# Fitting a nanobody to the strands and loop of a zebrafish Ig-like domain

The site posed a mixed chemical problem: isoleucines on exposed strands lay beside a loop of charged side chains, leucine and accessible backbone. A binder had to bury greasy surface while compensating the polar groups it took from water. The target was the Ig-like domain of zebrafish leucine-rich repeat and fibronectin type III domain-containing protein 1-like protein.

Target sequence: PPVITRKSPKTFAMEGQPTSLKCKANGDPDPDVHWISPEGRLIANTSRTLSFSNGSLEINITSLKDTGIFTCIASNAAGESTGTVELVVS

Starting nanobody: EVQLQASGGGLVQAGGSLRLSCAASRSLFSSIYMGWYRQAPGKQRELVASIIGRHLTFYPDSVKGRFAISRDNAENTVYLQMNSLKPEDTAVYYCNTVYVSRGEFWGQGTQVTVSS

The predicted pose of the binder on its target:
Amino acid sequence: PPVITRKSPKTFAMEGQPTSLKCKANGDPDPDVHWISPEGRLIANTSRTLSFSNGSLEINITSLKDTGIFTCIASNAAGESTGTVELVVS
Amino acid sequence: EVQLQASGGGLVQAGGSLRLSCAASRSLFSSIYMGWYRQAPGKQRELVASIIGRHLTFYPDSVKGRFAISRDNAENTVYLQMNSLKPEDTAVYYCNTVYVSRGEFWGQGTQVTVSS
Repeated sequence: PPVITRKSPKTFAMEGQPTSLKCKANGDPDPDVHWISPEGRLIANTSRTLSFSNGSLEINITSLKDTGIFTCIASNAAGESTGTVELVVS
Repeated sequence: EVQLQASGGGLVQAGGSLRLSCAASRSLFSSIYMGWYRQAPGKQRELVASIIGRHLTFYPDSVKGRFAISRDNAENTVYLQMNSLKPEDTAVYYCNTVYVSRGEFWGQGTQVTVSS
């Protein structure tokens, strides 16, 4: 099963600026990472947000509504593991 | 390649209950995310429930305590139990799921109408 080995600390961002959150996981097979918003919504790739399977979440234009606890889920055929990353936007 | 079929919508009186079903054509054993969303006319689609893995659930405050998401892997079906329904719950409801190594799939909507 995947193991989350590194994730972003509590992250502070400015409204309107880009922000990056990281959630690194190891496993065999190499795990995929998905991101869940503070409201529980799966984060899809859009012009504003890009979720990469390697564990990066890029927010091109950060909004005050992005404040909250994001959940990353790392998964492969053997199982899954979750972690949390807090983002504070001002 | 994966089909999701949402059903169970209909017309119901305020205070009533409905259970929506989302049947998957592929085993849910490898599904890591399942969600129910709704969209009323002129509104953006909003999440009403999600389940991550086996047990981690999320609900917005507008439905917390009234809606419950569950999964039944034997039937390859995700359920949304909706209790204490209000006219503002009227919307088309959509389900989605994410499978390991296959990505995200969406179902067609099912209409829920709550009359006062």

Every structure and outcome here came from a computational prediction, and none from an assay. Numbering runs sequentially along each chain, without an antibody scheme.

In the starting model, the nanobody's Y33, Y37, L47, S50 and F58 met the target's E39–L42 loop, while its I32 and I52 rested on the strands. Below, target residues are always identified as such, and all others are the nanobody's. The parent sequence means the best design at that point.

## 1. Y33R+G53S+F58L

Y33R+G53S+F58L was predicted to be severely damaging. In CDR1, Y33 had lain against target I36, R41 and L42 and hydrogen-bonded to the loop's backbone, while F58 in CDR2 covered target E39 and G40. The mutant could not be placed reliably. An arginine beside target R41 may have been repelled, but the three swaps could not be separated.

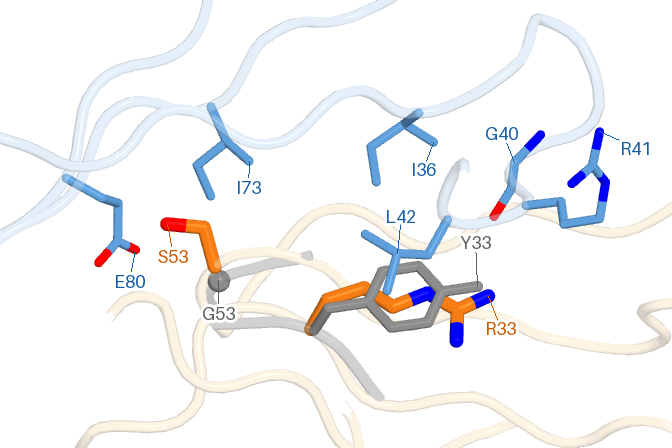
Y33R and G53S are overlaid on the parent's pose near target I36, R41 and E80, with old side chains gray, new ones orange and target residues blue. The close-ups each come from a single predicted structure, whose polar contacts are dashed; only those that persist from model to model count as bonds in the text.

## 2. Y33F+G53R+F58I

The model judged Y33F+G53R+F58I much less likely to bind and found no convincing pose. Position 33 kept its ring without the hydroxyl, position 58 lost its ring, and a long arginine replaced a glycine that had grazed target E80. Any of these could have contributed.

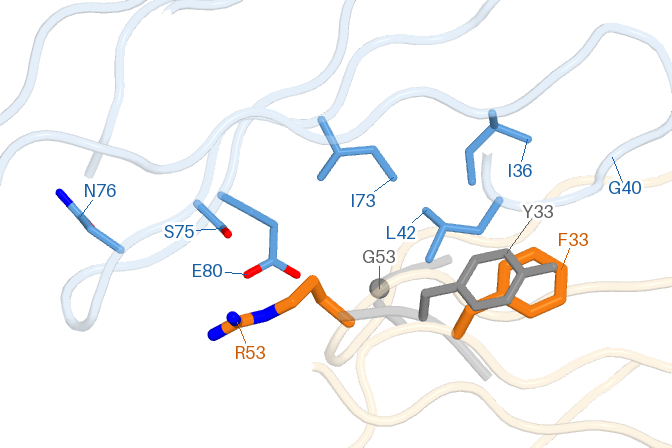
Y33F and G53R appear with target I36, G40, L42, I73 and E80.

## 3. R54S

R54S was predicted to be tolerated, without gain, and was not kept. This CDR2 arginine had only brushed target E80, and serine made no lasting contact. The opposite charges apparently contributed little in this pose.

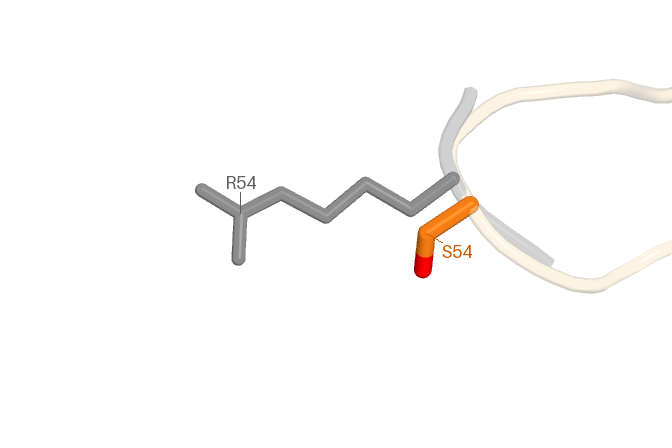
R54S is shown with no target residue close enough to draw.

## 4. S50D

S50D came out far behind in the prediction. The CDR2 serine had hydrogen-bonded to the backbone of target G40, and this swap alone left no dependable pose. Aspartate normally cannot donate a side-chain hydrogen bond, and its charge was probably costly to bury against the loop.

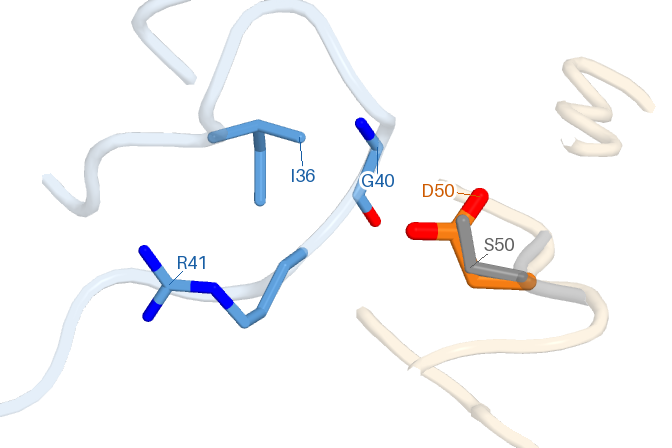
S50D is superimposed on the parent's pose beside target I36, G40 and R41.

## 5. V100T

With V100T, the prediction stayed about level. In CDR3, threonine preserved valine's packing against target N76 and added a hydrogen bond to target S75, while E104 lost contact with target L42. The new bond may merely have repaid the cost of desolvating a hydroxyl. The parent sequence stood.

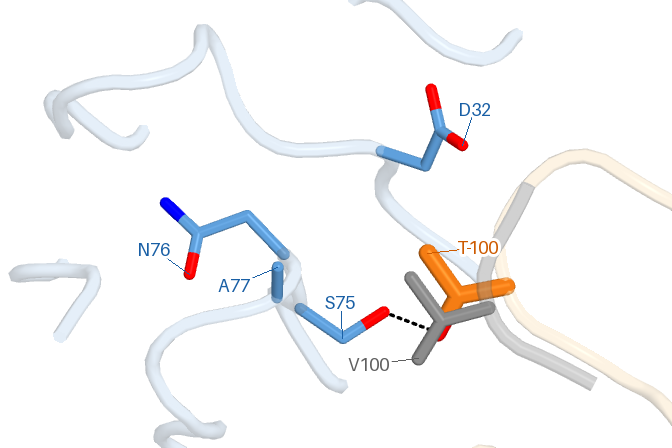
V100T is drawn with target D32, S75, N76 and A77.

## 6. Y33M+S50R

Y33M+S50R was expected to hurt badly. Both original side chains had hydrogen-bonded to the backbone of target G40, and their replacement left the complex uncertain. Methionine has no hydroxyl to offer, and arginine was plausibly too large for the serine's space.

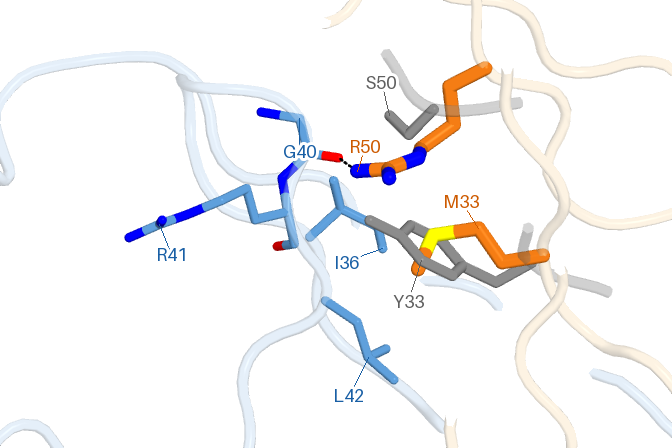
Y33M and S50R are shown by target I36, G40, R41 and L42.

## 7. I32Y+Y33R+S50T

The prediction put I32Y+Y33R+S50T far behind. In CDR1, I32 had rested against target H34 and S75. Tyrosine added bulk there, arginine brought charge near target R41, and threonine added a methyl beside the hydroxyl at 50. Without a trustworthy pose, the cause remained open.

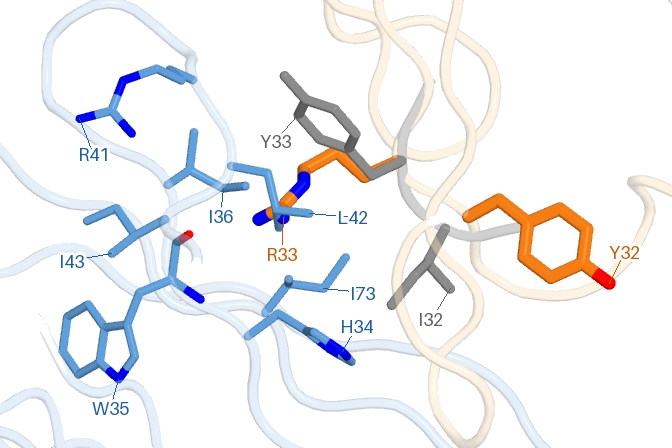
I32Y and Y33R are laid onto the parent's pose near target H34, I36, R41 and I73.

## 8. S50L+R54N

S50L+R54N was far less likely to bind, by the model, which settled on no clear arrangement. Leucine could not reproduce serine's hydrogen bond to target G40. Since position 54 had already accepted serine, S50L was the likelier culprit, although asparagine was never tested alone.

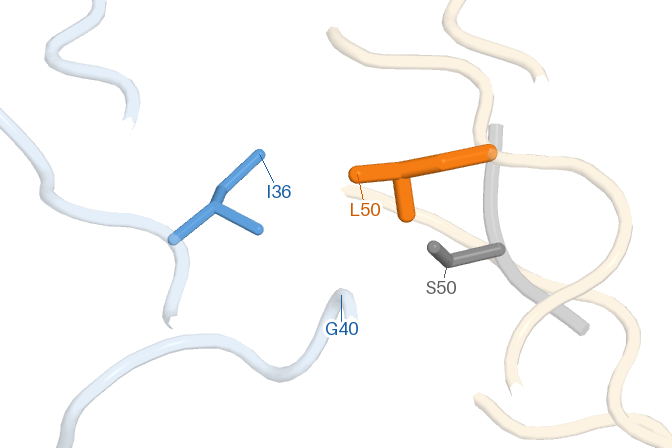
S50L appears beside target I36 and G40.

## 9. Y33S+S50A+I52T

Heavy damage was predicted for Y33S+S50A+I52T. The swaps removed the ring lying on the target loop, deleted the hydroxyl at 50, and put a polar group where I52 had met target I36 and I73. No reliable complex emerged, perhaps because packing and hydrogen bonding were eroded together.

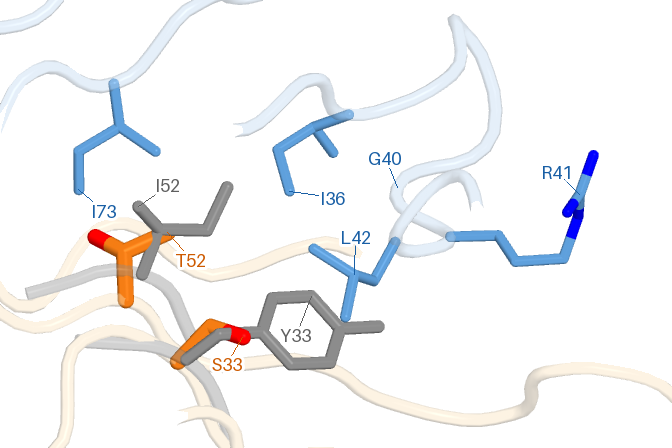
Y33S and I52T are overlaid on the parent's pose with target I36, G40, R41, L42 and I73.

## 10. I52V

I52V was predicted to be advantageous, and this mutant became the parent sequence. Like isoleucine, valine packed from CDR2 against target I36 and I73, keeping a branched hydrocarbon on the hydrophobic strands. Being one carbon smaller may have eased the fit, but the unchanged contacts did not explain the gain.

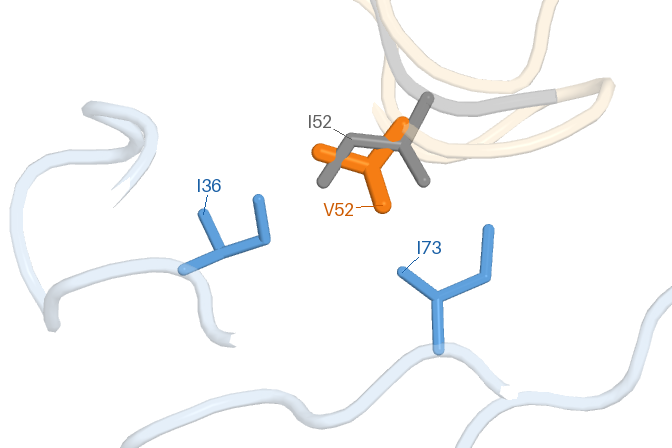
I52V is shown against target I36 and I73.

## 11. L56Y+V98I+S101G

L56Y+V98I+S101G fell far behind the new parent sequence in the prediction. V98 in CDR3 had packed against target H34 and L42, whereas L56 and S101 only skimmed target T71 and D32, respectively. Crowding from the larger residues or a looser CDR3 was conceivable, but there was no credible pose to check.

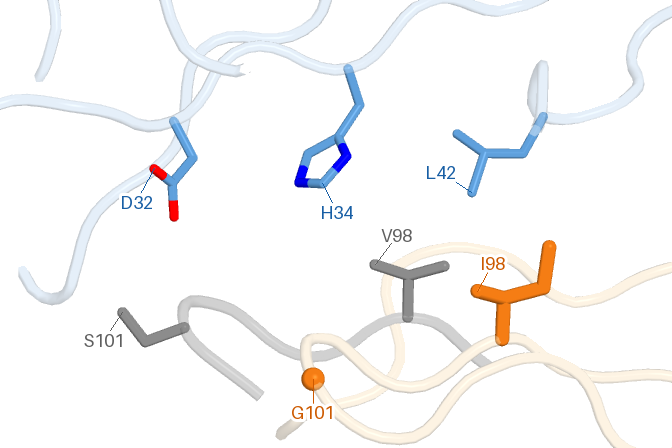
V98I and S101G appear with target D32, H34 and L42.

## 12. Y33F+V52A

Y33F+V52A came out ahead in the prediction, and both swaps were carried forward. Phenylalanine gave up tyrosine's backbone hydrogen bonds and its contact with target I36, lying instead along target G40, R41 and L42. Alanine still touched target I36 but no longer reached target I73.

Elsewhere, R54 gained packing and a backbone hydrogen bond with target E80, F58 exchanged target E39 for I36, and I32 left target I73 and S75. This resettling may have offset the losses. Neither swap could be credited alone, but the hydroxyl at 33 was evidently dispensable here.

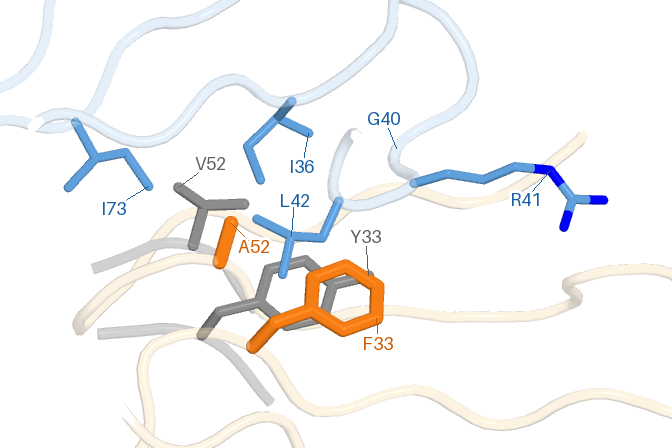
Y33F and V52A are drawn with target I36, G40, R41, L42 and I73.

## 13. S50Q+R54H+F58E

S50Q+R54H+F58E was expected to hurt greatly. All three positions had been engaged: S50 with target G40, R54 with target E80, and F58 with target I36 and G40. The model could no longer seat the nanobody with confidence. Glutamine may have been too long, and glutamate was probably a poor cover for an isoleucine.

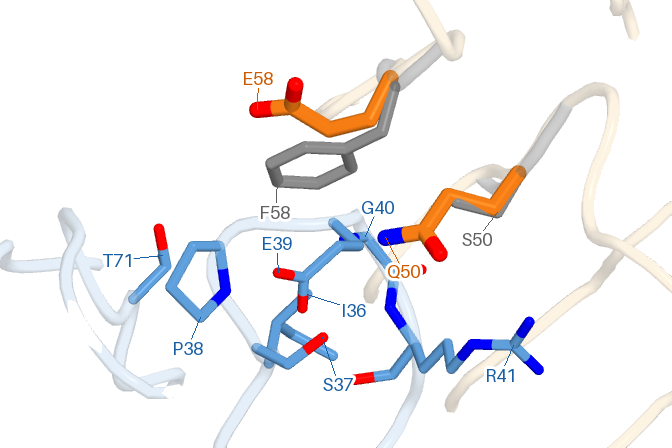
S50Q and F58E are superimposed on the parent's pose near target I36, E39, G40 and R41.

## 14. S101D

S101D made little difference to the prediction and was not adopted. Neither serine nor aspartate held a steady target contact, although F33 lost its packing on target G40. The added charge probably remained in solvent.

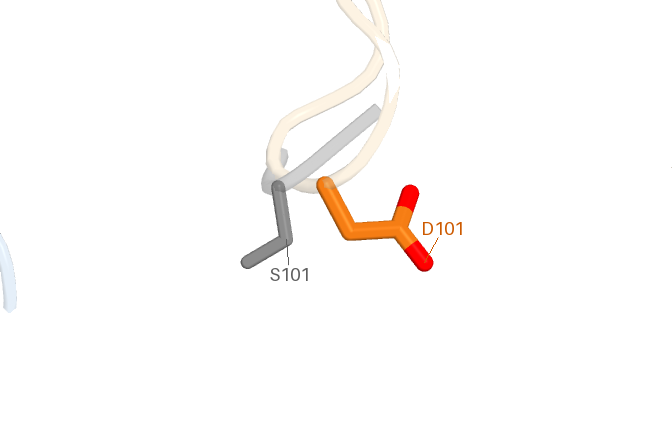
S101D appears without any target residue near enough to include.

## 15. L28I+F33Y+A52V

L28I+F33Y+A52V was much more likely to bind, by the model, and became the parent sequence. The restored tyrosine hydrogen-bonded to the backbone of target G40, and valine again spanned target I36 and I73. I32 regained target I73, Y37 picked up target R41 as L47 released it, and V100 formed a backbone-to-backbone hydrogen bond with target N45.

Because two swaps were reversions, this sequence differed from mutant 10 only by L28I, which therefore accounted for its advantage over that design. Yet neither residue at 28 made steady contact with the target. An indirect effect, perhaps through the shape of CDR1, seemed likely.

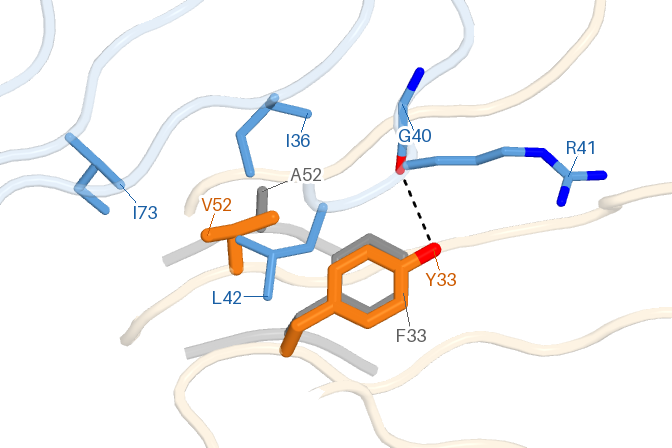
F33Y and A52V are shown among target I36, G40, R41, L42 and I73.

## 16. I28L+Y99F+S101G

I28L+Y99F+S101G was predicted to be very damaging. Position 28 stayed off the target, position 99 lost faint contacts with target L42 and A44, and position 101 grazed target D32 instead of N45. The pose shifted, restoring some starting contacts but costing V100 its bond to target N45, R54 its packing on target E80 and F58 its contact with target I36. Undoing L28I may have contributed, as may either CDR3 swap.

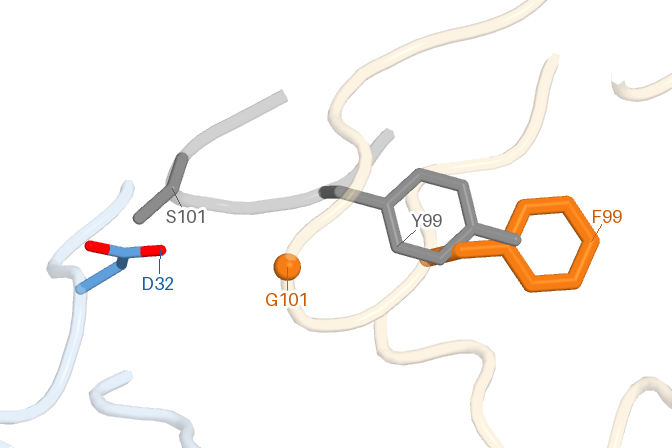
Y99F and S101G appear near target D32, with the old binder laid onto the new pose.

## 17. G53I+V100L

The prediction left G53I+V100L far behind. Isoleucine packed against target I73 and E80, which glycine had hardly reached, but I32 lost target I73 and R54 lost its hold on target E80. Leucine at 100 only brushed target D32 and H34, giving up valine's backbone bond to target N45 and packing on target S51. The added bulk seemed to displace better contacts than it made.

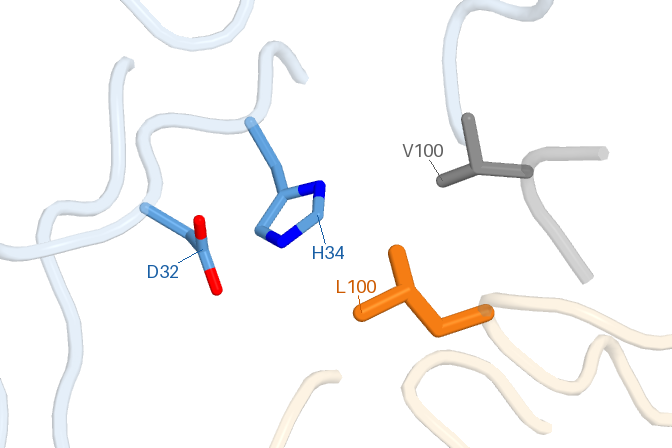
V100L is shown by target D32 and H34, with the old binder overlaid on the new pose.

## 18. S50D

On the current parent sequence, S50D was again expected to hurt severely. Serine had still been bonded to the backbone of target G40, and aspartate again left no dependable pose. Gains elsewhere apparently could not compensate for a carboxylate here.

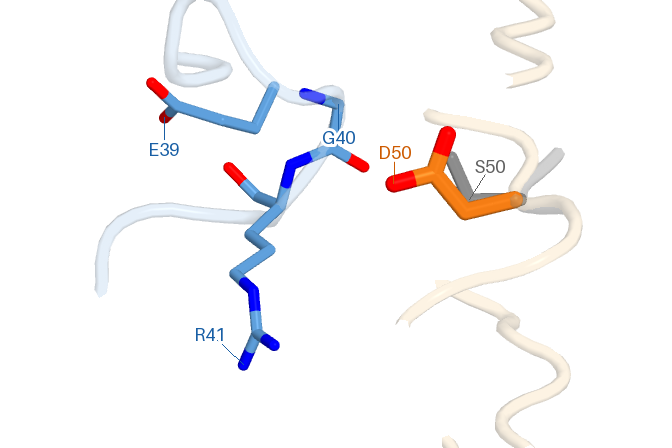
S50D is laid onto the parent's pose beside target E39, G40 and R41.

## What the predictions favored

The best design was mutant 15, carrying L28I+I52V relative to the start. It came out far ahead of the starting nanobody in the prediction, with a confidently modelled interface.

Final sequence: EVQLQASGGGLVQAGGSLRLSCAASRSIFSSIYMGWYRQAPGKQRELVASIVGRHLTFYPDSVKGRFAISRDNAENTVYLQMNSLKPEDTAVYYCNTVYVSRGEFWGQGTQVTVSS

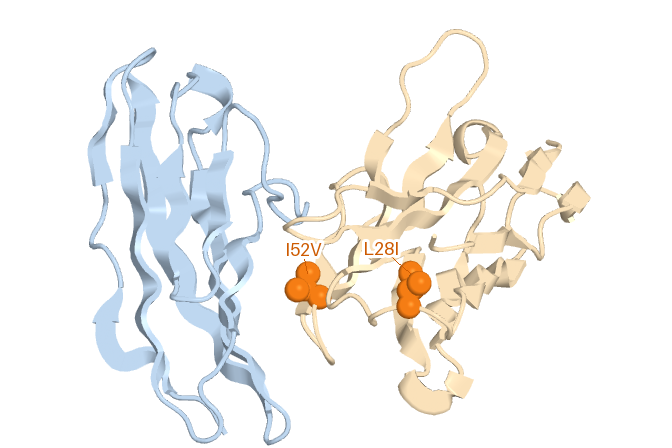
The final complex shows the target in pale blue and the binder in pale orange, with side chains that differ from the start as orange spheres.

Against the target's G40–L42 loop, the predictions favored an aromatic ring at 33 and a small, neutral hydrogen-bonding serine at 50, supported by Y37, L47, F58 and V98. On the strands, they favored modest aliphatic side chains: V52 over target I36 and I73, and I32 over target H34 and I73. Backbone hydrogen bonds linked R54 to target E80 and V100 to target N45, while isoleucine at 28 appeared to help from outside the interface.

The clearest thing to avoid was aspartate at 50. Every mutant that otherwise replaced S50, removed the ring at 33 or 58, or enlarged G53 also fell far behind in the prediction, although those warnings came only from combined swaps.